Side-chain preferences of a minibinder against a HepT-like protein

A helical leucine, flanked by histidines, a serine and a phenylalanine, marks the binding site on the target, a bacterial HepT-like domain-containing protein. The binder is a helical design of 74 residues. All structures and changes in binding are computed, and none is measured.

Target sequence: MFTDRERLKKDIEIELENLQRLVQEMEELIRELPENPGSVETRAAGSILHDFYCGIEKIFERIAITVDNNLPGGEDWHKQLQKQMATPYKGARREVITEEELMLELKEYLSFRHLFRHIYGFNLKWEQFSRLCYSLGSLYKKLKIALIDFLKN

Starting binder: SLKARAQALKAQGGSSPAYVQSVEDLQQEFIGAFLGPAANATLEDDEEAVEEQDREDEETFQLFFEIHMDLQAQ

Initially, binder residues I31, F34 and L35 of helix 2 and F61 of helix 3 surround that leucine, target L115. Around them, binder Q28, N40 and E58 form hydrogen bonds, while E47 and D54 make salt bridges with target K83 and K79, respectively. Each mutant is built from and compared with the parent sequence, meaning the best design so far.

The N40K/F61Q mutant is less likely to bind, by the model. In the parent sequence, binder N40 hydrogen-bonds to target S111 and rests against E108, while binder F61 covers target L115, H118 and I119. The mutant cannot be placed reliably. Glutamine is plausibly a poor substitute for a ring on this largely nonpolar patch, although either edit could be responsible.

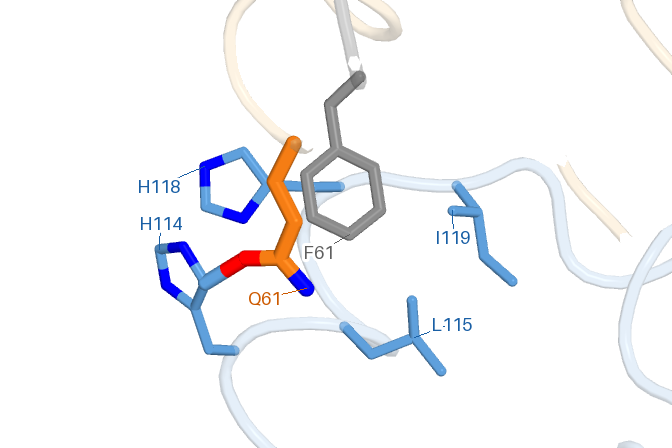
F61Q is shown with target H114, L115, H118 and I119, with the old side chain gray, the new one orange and target residues blue. Here and below, any dashes link polar atoms that lie close in one sampled model; the text goes by what most predictions agree on, which may be fewer bonds.

F34N/N40M also lowers the predicted likelihood of binding. These helix 2 edits remove the ring that lies against target S111, H114 and L115, along with the amide that bonds to S111. The new contacts are uncertain, but a small, polar asparagine at position 34 would probably shield the leucine less well.

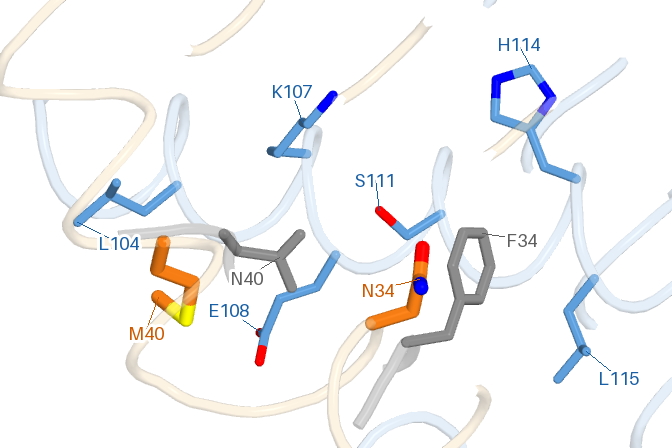
F34N/N40M is shown with target L104, K107, E108, S111, H114 and L115.

With Q28R/L35Y, the model finds binding less likely. Binder Q28 normally hydrogen-bonds to target Q128 and the backbone of N123 while leaning on K125, and binder L35 sits against target S111, F112 and L115. Both replacements are larger and may fit poorly, though no dependable arrangement emerges to confirm this.

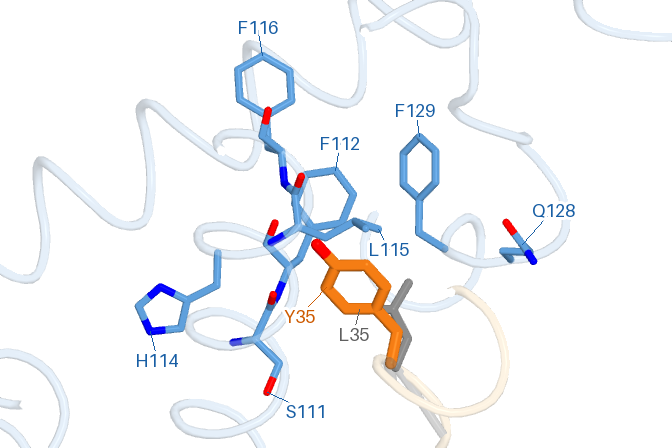
L35Y, overlaid on the parent's pose, appears with target S111, F112, H114, L115, F116, Q128 and F129.

Q28M/V50L is predicted to be less likely to bind as well. Methionine cannot reproduce the amide hydrogen bonds of binder Q28, whereas V50, on helix 3, only grazes target K79. That makes position 28 the likelier cause, but the edits are not separated and the mutant's placement is unresolved.

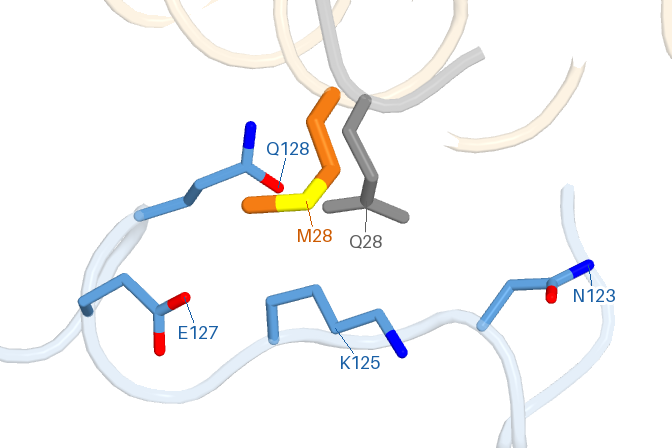
Q28M is drawn beside target N123, K125, E127 and Q128.

The computed chance of binding falls for N40D/E44D/A49E. Neither binder E44, in a loop, nor A49, on helix 3, has a lasting target contact beforehand. Aspartate at position 40 would put a negative charge near target E108, so repulsion is a reasonable guess in the absence of a trustworthy complex.

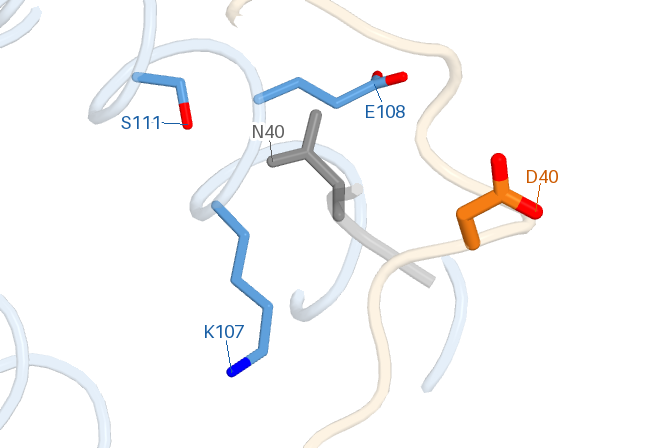
N40D, overlaid on the parent's pose, appears with target K107, E108 and S111.

E44W leaves the design about as likely to bind, by the model. Unlike glutamate, the tryptophan reaches from the loop to lie on target K83 and A86, and binder T42 gains a backbone hydrogen bond to target K107. These added contacts bring no evident benefit, and the edit is not kept.

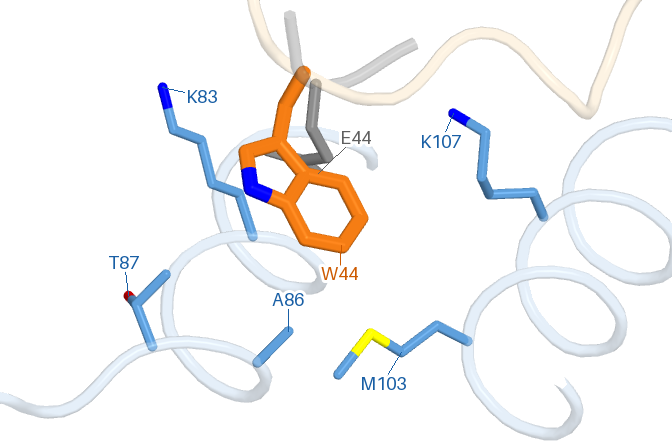
E44W is shown with target K83, A86, T87, M103 and K107, with the old binder superimposed on the new pose.

I31F/N40E makes binding less likely in the prediction. Binder I31 nestles against target L115 and Q128, where a rigid ring may be too bulky. Glutamate at position 40 again brings an acid near target E108. The model cannot settle this mutant on the target, so both explanations remain open.

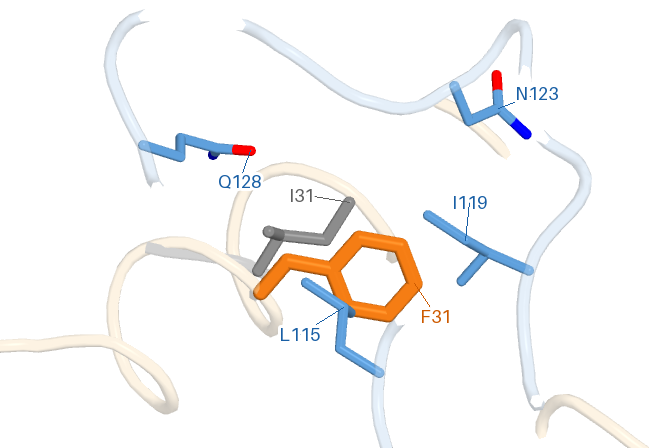
I31F is drawn with target L115, I119, N123 and Q128.

The single edit E58R reduces the modelled likelihood of binding. The original glutamate, on helix 3, lies against target H118 and hydrogen-bonds to it. Arginine's contacts cannot be assigned, but a longer, positive hydrogen-bond donor probably suits this histidine-bearing edge less well than an acceptor does.

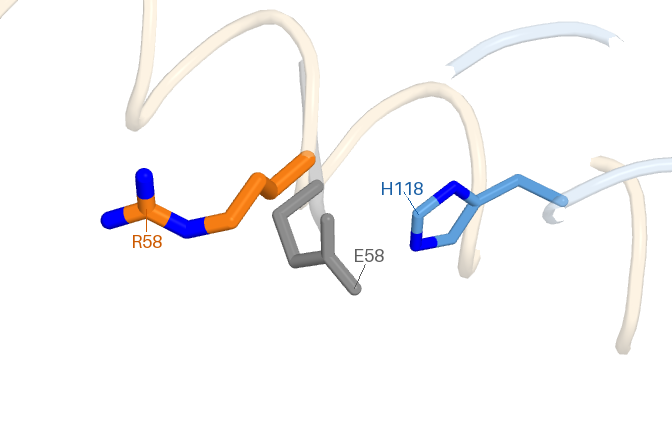
E58R is shown beside target H118.

For Q27N/Q28H, binding is again predicted to be less likely. Binder Q27, on helix 2, only brushes target I119 and N123, while its neighbour bonds to target N123 and Q128. Histidine can form hydrogen bonds but may lack glutamine's reach and geometry, an inference made without a reliable mutant structure.

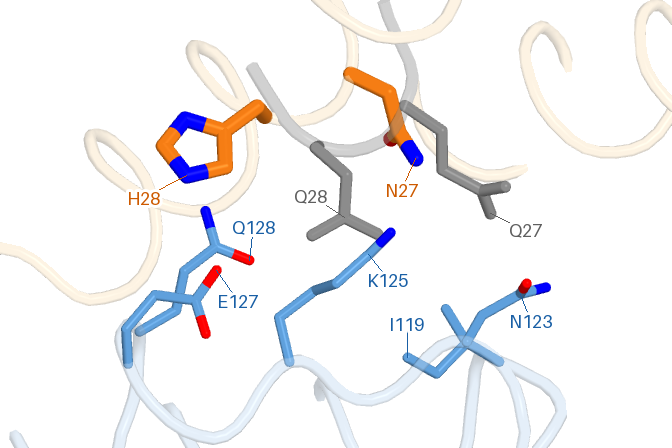
Q27N/Q28H appears with target I119, N123, K125, E127 and Q128.

Q28L alone yields a mutant that the model rates less likely to bind. Its placement is uncertain, but leucine has no polar group to offer target Q128 or the N123 backbone. This isolates position 28 and, consistent with the arginine, methionine and histidine mutants, suggests a preference for the glutamine amide.

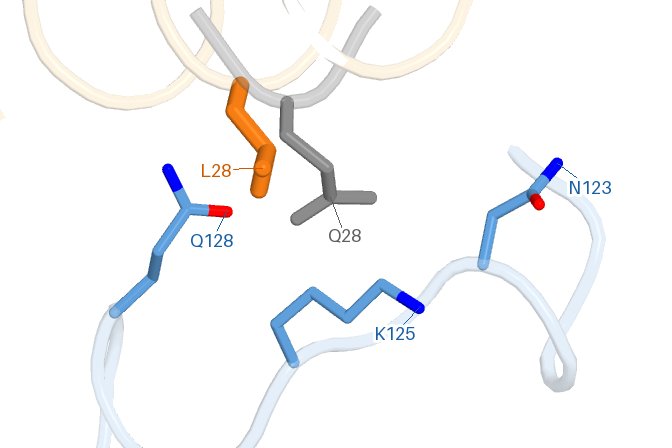
Q28L is drawn with target N123, K125 and Q128.

The predicted likelihood of binding hardly moves with E44Y. Tyrosine, like the loop glutamate, finds no stable partner. Binder T42 gains its backbone bond to target K107, while binder Q28 loses its side-chain bond to target Q128, so that bond alone may be dispensable. The starting design remains the parent sequence.

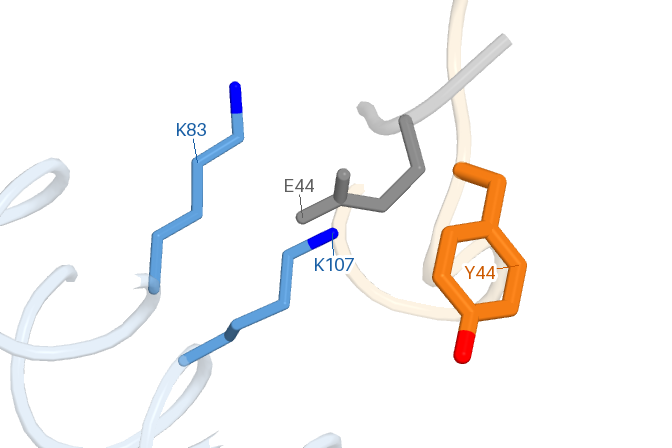
E44Y is shown with target K83 and K107.

E24Q/F34Y is more likely to bind, by the model, and becomes the parent sequence. Binder position 24, on helix 2, has no persistent contact before or after. Tyrosine 34 preserves the ring's packing against target S111, H114 and L115 while adding a hydroxyl, and binder E58 leaves target H118 to rest on H114. A more polar ring may suit the serine and histidine, but neither edit can be credited alone.

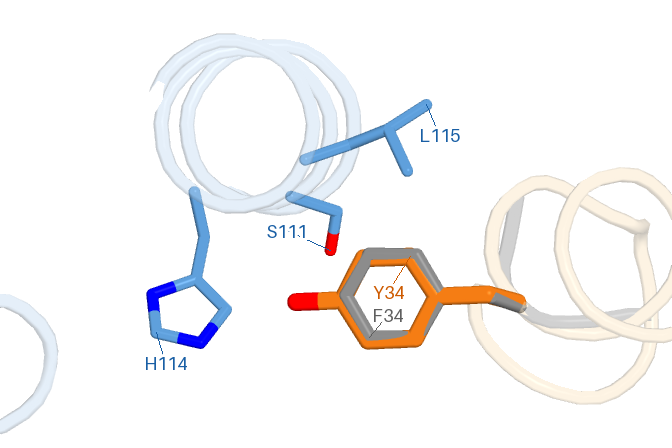
F34Y appears with target S111, H114 and L115.

G32L/L35R makes predicted binding far less likely. Binder G32, on helix 2, just skims target Q128, so a leucine there may crowd it. Arginine 35 would bring a charge against nonpolar target F112 and L115. Either could explain why no credible complex forms in the model.

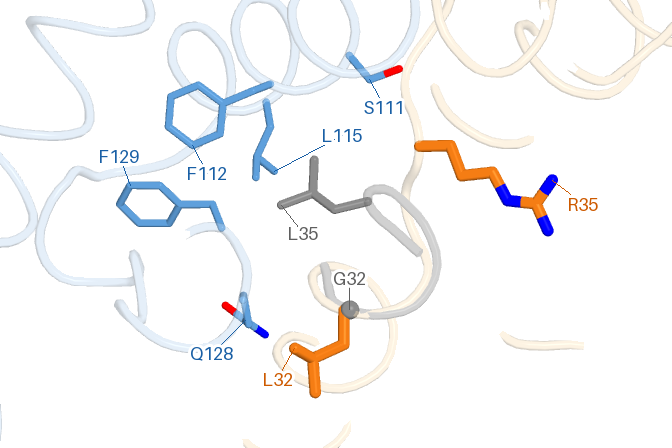
G32L/L35R, overlaid on the parent's pose, is shown with target S111, F112, L115, Q128 and F129.

After L2P, the computed prospect of binding is essentially unchanged. Neither leucine nor proline engages the target from this position at the start of helix 1, where proline is generally easier to accommodate than in mid-helix. Binder E58 loses its contact with target H114, and the edit is not carried forward.

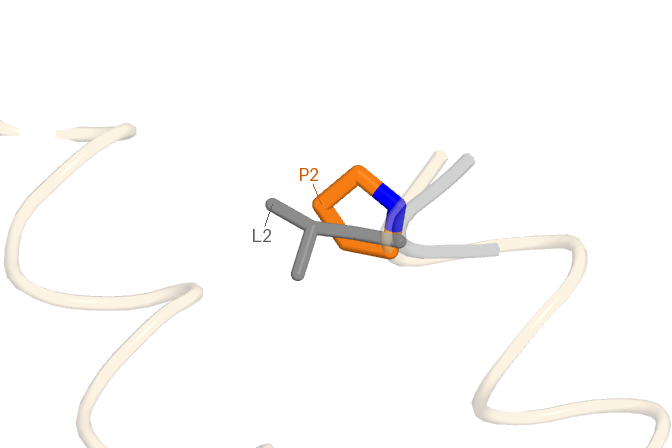
L2P is shown with no target residue near enough to draw.

The model rates Q7E/Q27R/E51R more likely to bind, making it the parent sequence. Binder R27 lies against target N123, which glutamine only brushed. On helix 3, R51 forms a salt bridge with target D76, where glutamate had no regular partner. Position 7, on helix 1, stays out of contact, and binder E58 slips off target H114. The arginines plausibly supply the gain, although their effects are not isolated.

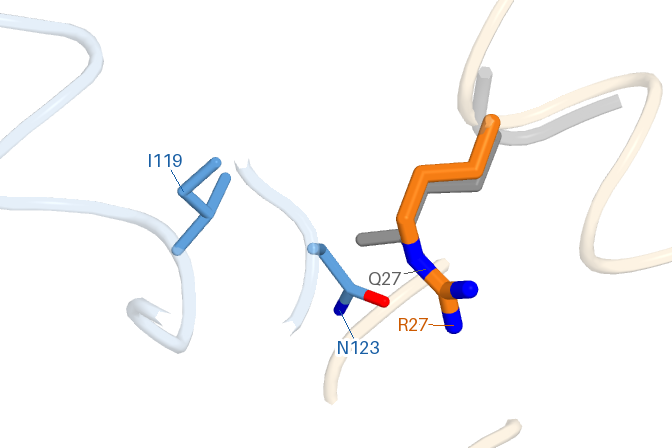
Q27R is drawn beside target I119 and N123.

Binding becomes far less likely in the model with L35F/D54Q. The edits replace the leucine fitted against target S111, F112 and L115 and remove the charge that pairs with target K79. The resulting contacts are undetermined. As with tyrosine and arginine, a larger residue at position 35 may not fit, but the lost salt bridge could matter too.

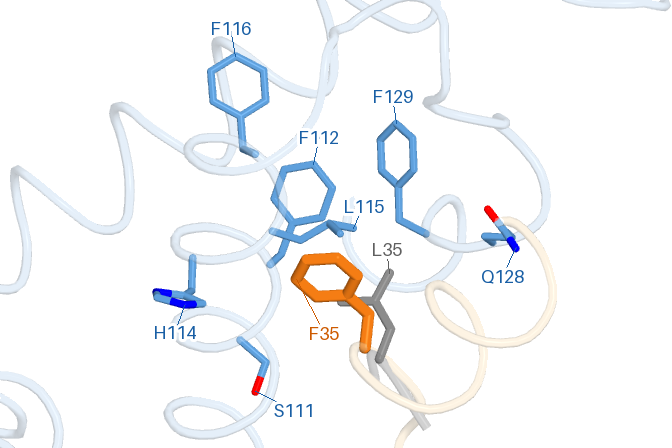
L35F, overlaid on the parent's pose, appears with target S111, F112, H114, L115, F116, Q128 and F129.

P37R is far more likely to bind, by the model, and is kept. Neither residue at this helix 2 position holds a target contact, so direct interactions do not explain the gain. Nearby, binder Y34 gains a hydrogen bond to the target S111 backbone and leaves H114, binder L35 shifts from target S111 to Q128, and binder Q28 loses its backbone bond to target Q128. Proline lacks a backbone NH, so removing it may let the helix settle more favorably.

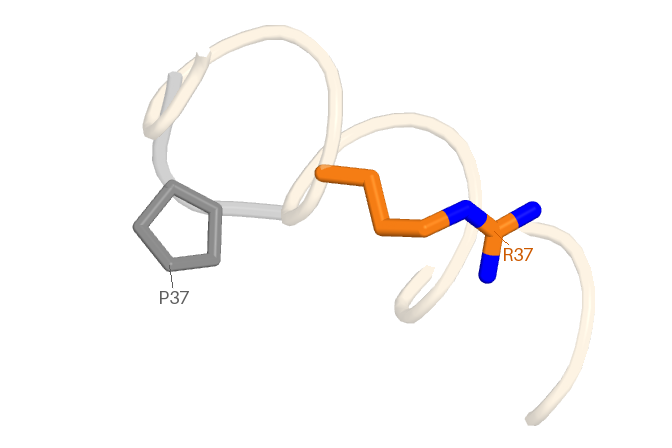
P37R is shown with the old binder superimposed on the new pose and no target residue close enough to draw.

The best design carries Q7E/E24Q/Q27R/F34Y/P37R/E51R and is predicted to be far more likely to bind than the starting binder.

Final binder: SLKARAEALKAQGGSSPAYVQSVQDLRQEFIGAYLGRAANATLEDDEEAVREQDREDEETFQLFFEIHMDLQAQ

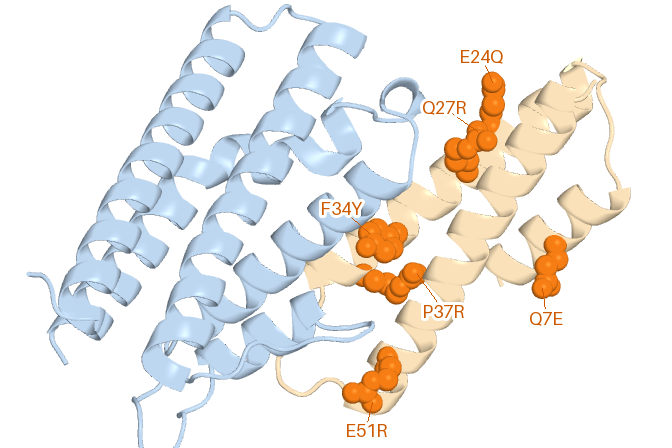
The whole final complex shows the target in pale blue and the binder in pale orange, with side chains that differ from the start as orange spheres.

Against this target, the predictions favor a hydrophobic cluster around target L115, with aliphatic side chains at binder positions 31 and 35 and aromatic rings at 34 and 61. Around it, they favor glutamine at 28 for target N123 and Q128, and glutamate at 58 near the target histidines. Acids at 47 and 54 remain paired with target K83 and K79. The final interface also includes binder A38 against target E108, binder L43 against target E100, M103 and L104, and binder H68 against target Y120, although no edit tests these positions.

Arginine is strongly preferred to proline at binder position 37. Tyrosine at 34 and arginines at 27 and 51 are supported only in combination with other edits, and the R51 salt bridge does not appear in the final interface. Aromatic residues at loop position 44 offer no predicted advantage. The predictions argue against replacing binder Q28 or reversing the charge of E58 and, less certainly because those edits came with others, against enlarging I31 or L35, exchanging the rings for amides, neutralizing D54 or substituting N40.